# Exploring the interface of a minibinder against a DUF1499 protein

The starting design is a helical minibinder of 67 residues, set against loops and neighbouring strand residues of a DUF1499 domain-containing protein from Algihabitans. All structures and outcomes here come from computation, not from experiment.

Target sequence: MILDLQNLTPPKKPNWHLVVPSGWAHTHAQARAPRFDVPLDILREALVAVAAEEPRCHLLALDKDARQAEFEQKSGLFGFPDRIVVEFVPLGNGASTLALYSYAVKGYWDLGVNRKRLERWLAALPAQIATLLSEEAPQVD

Starting binder sequence: MMEEIYRMVGNPEYVEKLKRFAEKYGEELVRRFYRILLRAYREGRLPREDFGVVLLKHLQHYVEENQ

The binder's fourth helix supplies most of the contacts, lying across two stretches of the target: Ser75 to Phe80, and Lys106 to Leu111. Binder Tyr14, Lys17 and Phe21, in the second helix, also meet the first stretch, while binder Leu46 and Pro47 reach the other from a loop. Every replacement is made in the binder, and each variant is built on and compared with the running best, initially the starting design.

## 1. Positions 56 and 64

This variant puts alanine in place of Leu56 and arginine in place of Glu64, both in the fourth helix. Leu56 rests against target Phe78 and Phe80, while Glu64 only grazes target Gly76 and Leu77. Predicted affinity decreases sharply, and the starting design stays. No reliable bound arrangement emerges. Alanine may be too small to cover the two rings, though arginine could also contribute.

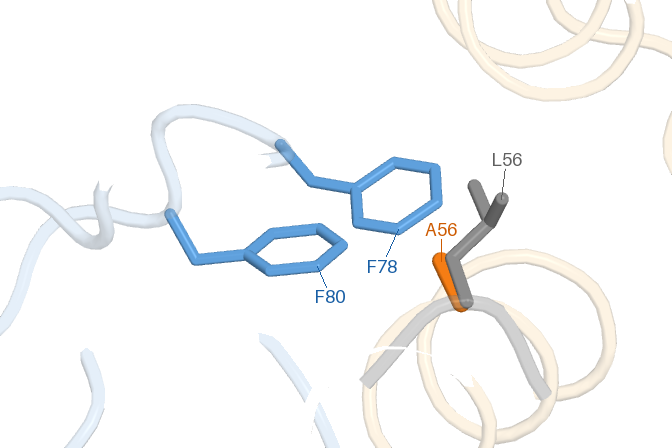
Alanine in place of binder Leu56 near target Phe78 and Phe80, with the old side chain gray, the new one orange and target residues blue. In every panel, a dashed line is a polar contact in that particular model; a bond that most other predictions lack is treated as absent in the text.

## 2. Position 58

Leucine goes in place of His58, a fourth-helix residue touching target Trp109 and Leu111. The result is a poorer predicted binder and is set aside. Leucine still meets target Leu111, but both it and binder Leu46 lack contact with target Trp109. Reduced cover of that large ring may explain the loss.

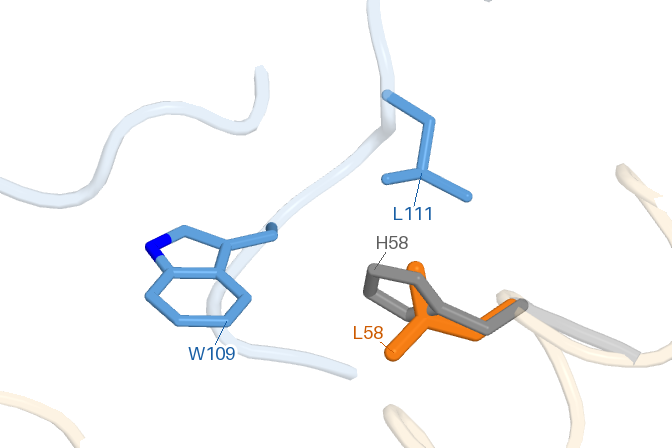
Leucine in place of binder His58, with target Trp109 and Leu111.

## 3. Positions 50 and 54

The fourth helix receives leucine in place of Asp50 and methionine in place of Val54. Asp50 forms a salt bridge with target Lys13 and lies against Gly107 and Tyr108; Val54 touches target Tyr108 and Trp109. The modelled interaction gets stronger, making this the running best.

Leu50 gives up the salt bridge, and binder Val53 loses target Lys106, but Met54 adds target Gly107 to valine's contacts. The longer, flexible methionine may follow the loop more closely, although this pair cannot separate the two effects.

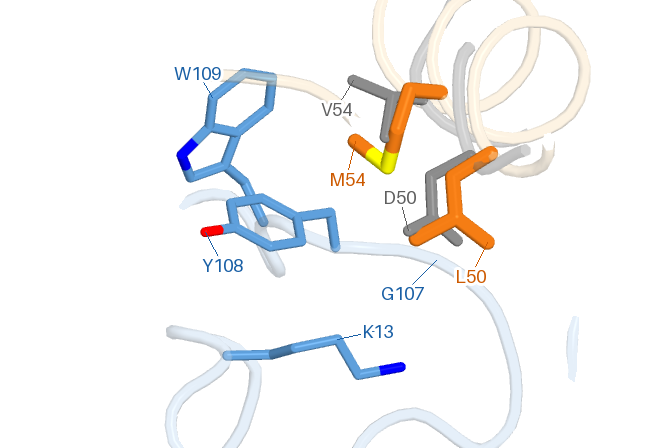
Leucine and methionine in place of binder Asp50 and Val54, with target Lys13, Gly107, Tyr108 and Trp109.

## 4. Positions 47 and 53

Next come isoleucine in place of Pro47, which leans on target Tyr108, and glycine in place of Val53, which meets target Phe80 and Gly107. This is a far poorer predicted binder, and neither replacement is kept. Its position on the target is uncertain. Glycine removes a nonpolar side chain and tends to destabilize helices, while losing proline may loosen the binder's loop.

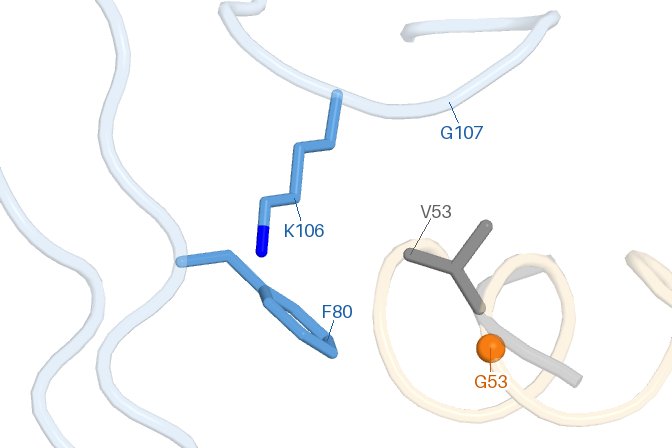
Glycine in place of binder Val53, with target Phe80, Lys106 and Gly107.

## 5. Positions 58 and 60

Leucine in place of His58 now accompanies glutamate in place of Gln60. His58 touches target Trp109 and Leu111. Gln60, also in the fourth helix, hydrogen bonds to target Ser75 and the backbone of Leu77 and Phe78, nestling against the latter two. Predicted affinity increases, and both replacements join the running best.

Glu60 keeps glutamine's contacts, Leu58 touches only target Leu111, and binder Leu46 gains target Tyr108, this time without losing Trp109. A carboxylate may accept hydrogen bonds from the target's hydroxyl and backbone amides more effectively. That would fit leucine's poor showing alone, but the surrounding binder sequence has changed too, so the credit remains uncertain.

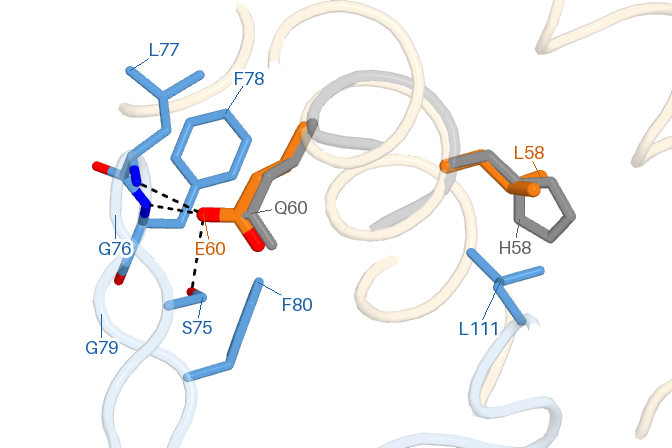
Glutamate and leucine in place of binder Gln60 and His58, with target Ser75 through Phe80 and Leu111.

## 6. Positions 14 and 53

This variant has leucine in place of Tyr14 and lysine in place of Val53. Both old residues touch target Phe80, and valine also meets Gly107. The modelled interaction gets much weaker, so the running best stands. With no dependable complex to inspect, one possibility is that lysine brings charge to a nonpolar patch just as an aromatic partner disappears.

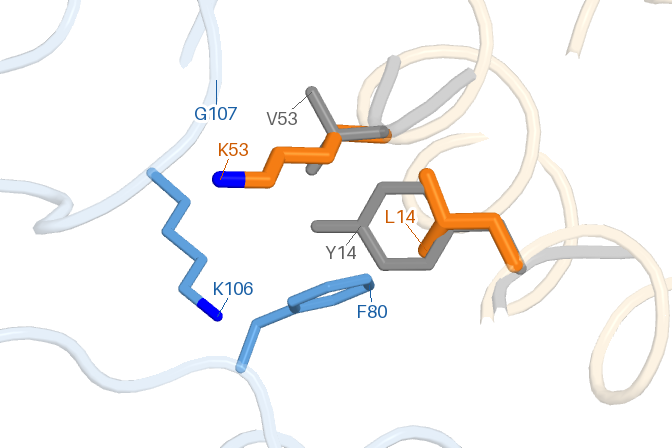
Lysine and leucine in place of binder Val53 and Tyr14, overlaid on the earlier design's pose, with target Phe80, Lys106 and Gly107.

## 7. Positions 57 and 61

The fourth helix takes methionine in place of Lys57 and tryptophan in place of His61. Lys57 lies along target Phe80 and hydrogen bonds to the backbone of Lys106; His61 touches target Leu111. Predicted affinity decreases greatly, and the pair is dropped.

Trp61 still meets target Leu111, and Met57 touches target Phe80, Lys106 and Gly107. Methionine's side chain cannot donate lysine's hydrogen bond, a plausible cost, though tryptophan's bulk may also matter.

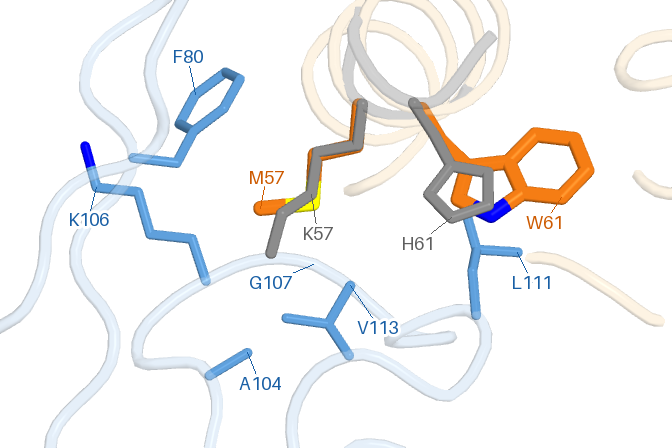
Methionine and tryptophan in place of binder Lys57 and His61, with target residues including Phe80, Lys106, Gly107 and Leu111.

## 8. Positions 53 and 60

Arginine goes in place of both Val53, beside target Phe80 and Gly107, and Glu60, which hydrogen bonds to target Ser75, Leu77 and Phe78. A much poorer predicted binder results and is discarded. It cannot be placed with confidence. Long, positively charged arginine probably suits neither a compact nonpolar site nor one that holds a hydrogen bond acceptor.

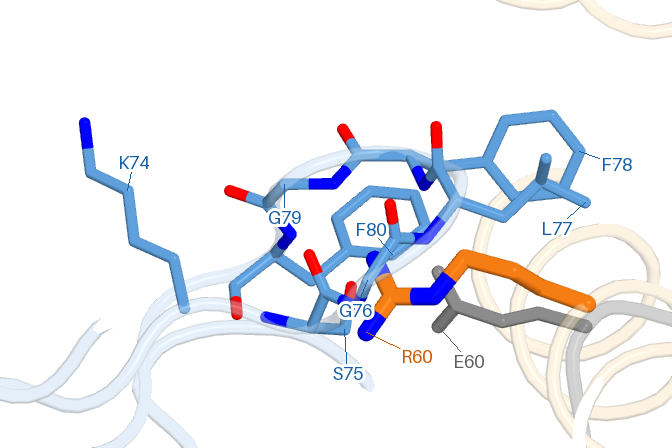
Arginine in place of binder Glu60, overlaid on the earlier design's pose, with target Lys74 through Phe80.

## 9. Positions 37 and 50

Here phenylalanine stands in place of Leu37, a third-helix residue that just brushes target Trp109, and methionine in place of Leu50, which now touches only target Tyr108. The modelled interaction gets far weaker, and neither is retained.

Phe37 makes no consistent target contact, Met50 meets target Gly107 and Tyr108, and binder Leu46 loses target Tyr108. These modest shifts do not readily explain so large a loss.

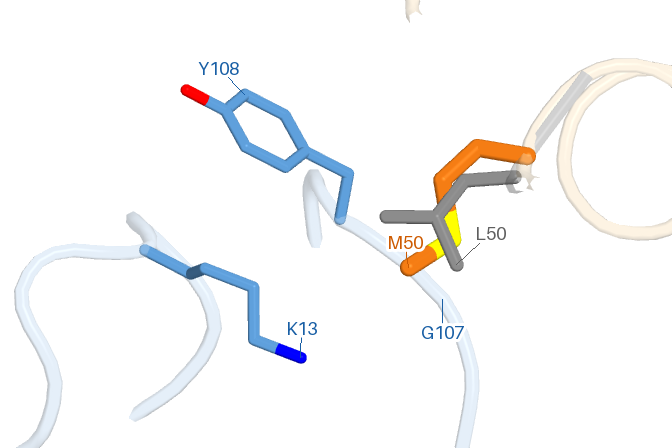
Methionine in place of binder Leu50, with target Lys13, Gly107 and Tyr108.

## 10. Position 60

The sole replacement is aspartate in place of Glu60, the hydrogen bond partner of target Ser75 and the Leu77 and Phe78 backbone. Predicted affinity decreases steeply, so glutamate stays. No trustworthy binding geometry is found. Aspartate has the same charge but is one methylene shorter, suggesting that reach matters here and charge alone is insufficient.

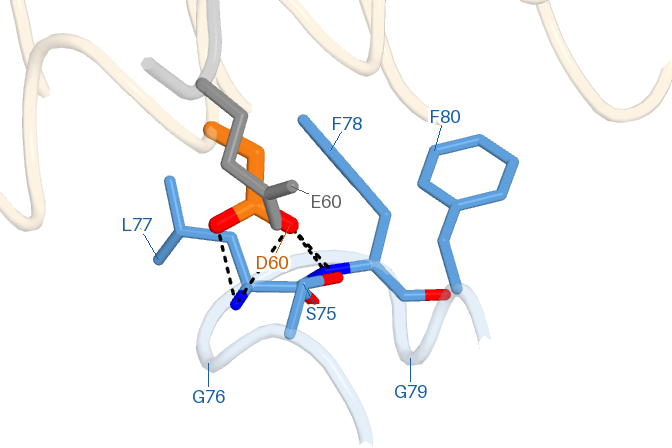
Aspartate in place of binder Glu60, with target Ser75 through Phe80.

## 11. Positions 21 and 47

This variant carries isoleucine in place of Phe21, which rests on target Leu77 and Phe78, and leucine in place of Pro47, next to target Tyr108. It is a far poorer predicted binder and is left behind. Its contacts cannot be assigned reliably. Both replacements are nonpolar, so the trouble may be shape: the loss of a broad ring, a rigid loop residue, or both.

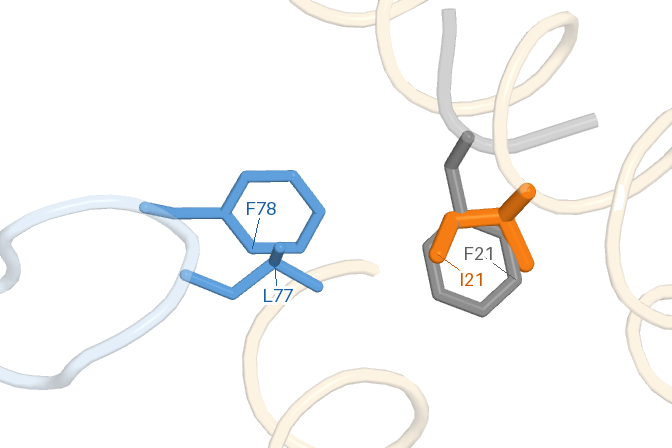
Isoleucine in place of binder Phe21, with target Leu77 and Phe78.

## 12. Position 50

Aspartate, the starting residue, goes in place of Leu50, which touches target Tyr108. Predicted affinity increases, and this becomes the running best.

Asp50 again forms the salt bridge with target Lys13 and contacts Gly107 and Tyr108, while binder Val53 regains target Lys106. Charge pairing probably serves this site better than a nonpolar side chain. The result also suggests that variant 3 advanced through Met54, despite Leu50.

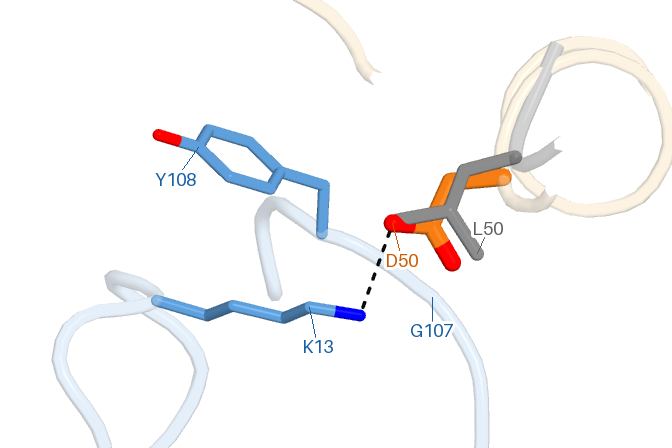
Aspartate in place of binder Leu50, with target Lys13, Gly107 and Tyr108.

## 13. Positions 54 and 61

The replacements are glutamate in place of Met54, which spans target Gly107, Tyr108 and Trp109, and threonine in place of His61, beside target Leu111. The modelled interaction gets much weaker, leaving the running best unchanged.

Glu54 hydrogen bonds to the backbone of target Tyr108 and Trp109 but packs only against Trp109, and Thr61 has no lasting contact. The new bonds may not repay the lost packing and the cost of stripping water from a charge.

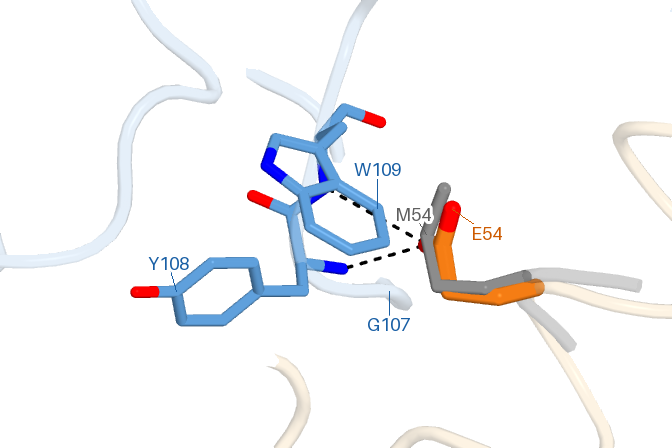
Glutamate in place of binder Met54, with target Gly107, Tyr108 and Trp109.

## 14. Positions 46 and 57

Tyrosine in place of Leu46 is paired with glutamate in place of Lys57. Leu46 touches target Tyr108 and Trp109; Lys57 meets target Phe80 and bonds to the Lys106 backbone. Predicted affinity decreases markedly, and both are rejected.

Tyr46 keeps only target Tyr108, and Glu57 only Phe80. Binder Met54 loses target Gly107, though binder Glu60 gains packing with target Ser75 and a hydrogen bond to the Gly76 backbone. As in variant 7, the missing donor at position 57 is a likely contributor.

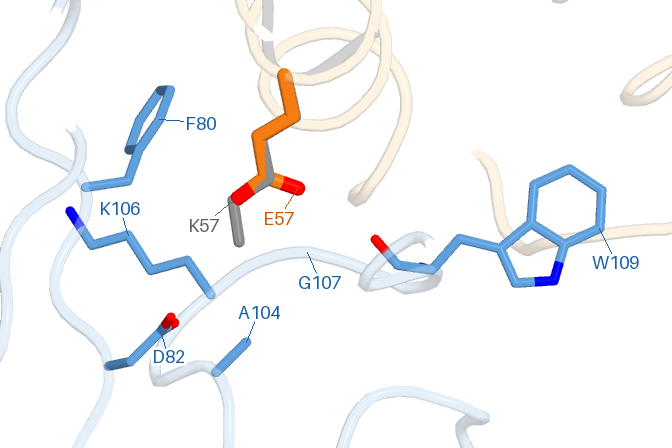
Glutamate in place of binder Lys57, with target residues including Phe80, Asp82 and Lys106.

## 15. Position 46

Tyrosine is now tried alone in place of Leu46, the neighbour of target Tyr108 and Trp109. The modelled interaction gets weaker, so leucine remains. Tyr46 again misses target Trp109, which probably accounts for the decline. The loss is smaller than in variant 14, implying that Glu57 did additional harm there.

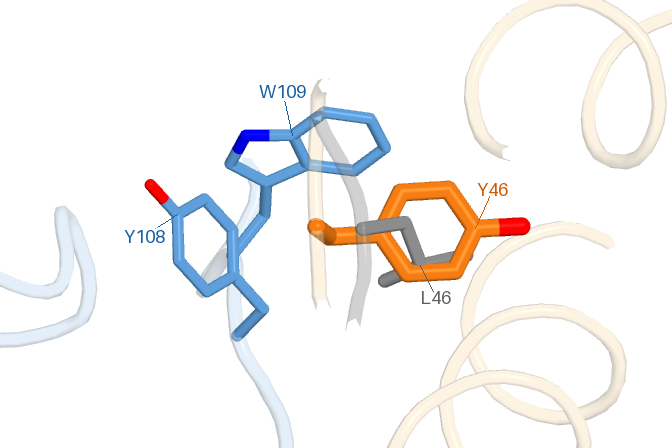
Tyrosine in place of binder Leu46, with target Tyr108 and Trp109.

## 16. Positions 14 and 46

This variant sets phenylalanine in place of Tyr14, against target Phe80, and tryptophan in place of Leu46, against target Tyr108 and Trp109. It is a poorer predicted binder and is not carried forward. Phe14 preserves its contact, whereas Trp46 reaches only target Tyr108. Large rings seem to fit position 46 less well than leucine, though removing the Tyr14 hydroxyl may also count.

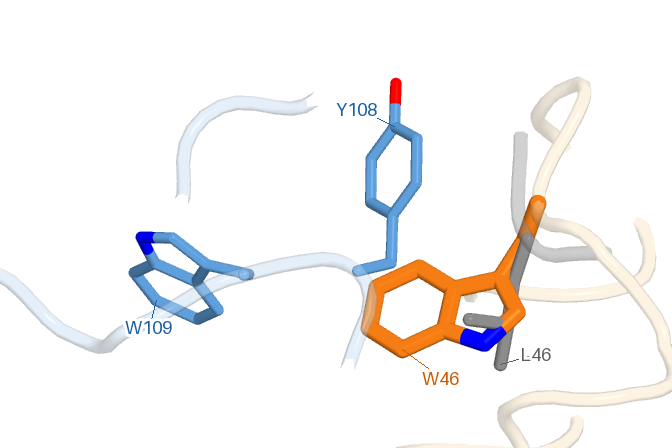
Tryptophan in place of binder Leu46, with target Tyr108 and Trp109.

## 17. Position 53

Phenylalanine goes in place of Val53, which contacts target Phe80, Lys106 and Gly107. Predicted affinity decreases, and valine is kept. Phe53 has the same partners, but binder Tyr14 and Lys57 both lose target Phe80, and Lys57 also loses its bond to the target backbone. The larger ring appears to crowd out its neighbours.

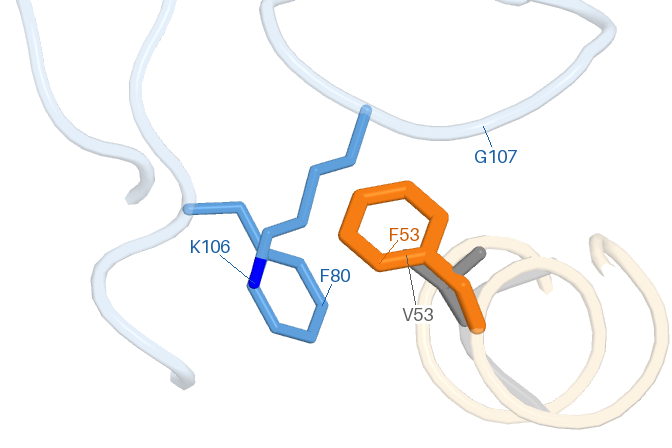
Phenylalanine in place of binder Val53, with target Phe80, Lys106 and Gly107.

## 18. Positions 54 and 60

Tyrosine in place of Met54 comes with aspartate in place of Glu60. Met54 covers target Gly107 through Trp109, and Glu60 bonds to target Ser75, Leu77 and Phe78. The modelled interaction gets far weaker, and the running best holds. No convincing complex forms in the model. Aspartate alone had a similar effect, so little can be inferred about tyrosine.

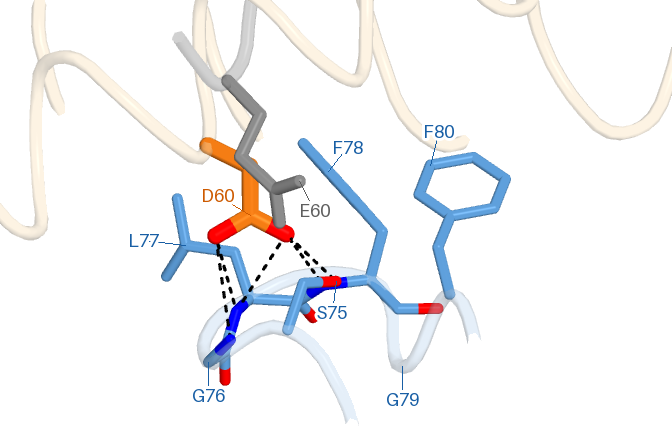
Aspartate in place of binder Glu60, with target Ser75 through Phe80.

## What the target asks of a binder

The overall best is variant 12, with methionine in place of Val54, leucine in place of His58 and glutamate in place of Gln60. It is a far better predicted binder than the starting design, and its interface is modelled with confidence.

Final binder sequence: MMEEIYRMVGNPEYVEKLKRFAEKYGEELVRRFYRILLRAYREGRLPREDFGVMLLKLLEHYVEENQ

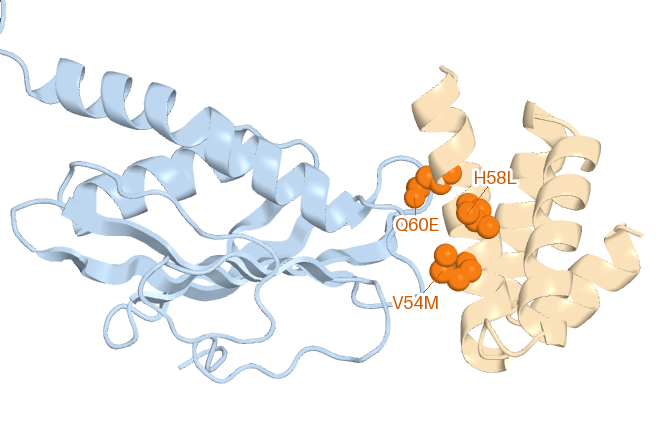
The whole final complex, with the target pale blue, the binder pale orange and side chains that differ from the start as orange spheres.

The predictions favor three polar anchors on the binder: Asp50 paired with target Lys13, Lys57 donating a hydrogen bond to the target Lys106 backbone, and Glu60 reaching target Ser75 and the Leu77 and Phe78 backbone.

Around them, they favor fitted nonpolar side chains: compact Val53 beside target Phe80, flexible Met54 along target Gly107 to Trp109, and Leu46 against target Tyr108 and Trp109. Binder Tyr14, Lys17, Phe21 and Leu56 cover the patch formed by target Leu77, Phe78 and Phe80, while binder Pro47 and His61 meet target Tyr108 and Leu111, respectively; their individual contributions remain untested. Binder Leu58 also meets target Leu111, but is supported only in combination with other replacements.

The predictions argue against shortening Glu60, putting large rings at binder positions 46 or 53, and removing the donor at 57. Paired replacements also caution against glycine or positive charge at 53, negative charge at 54, and trimming the side chains that cover the target's aromatic rings.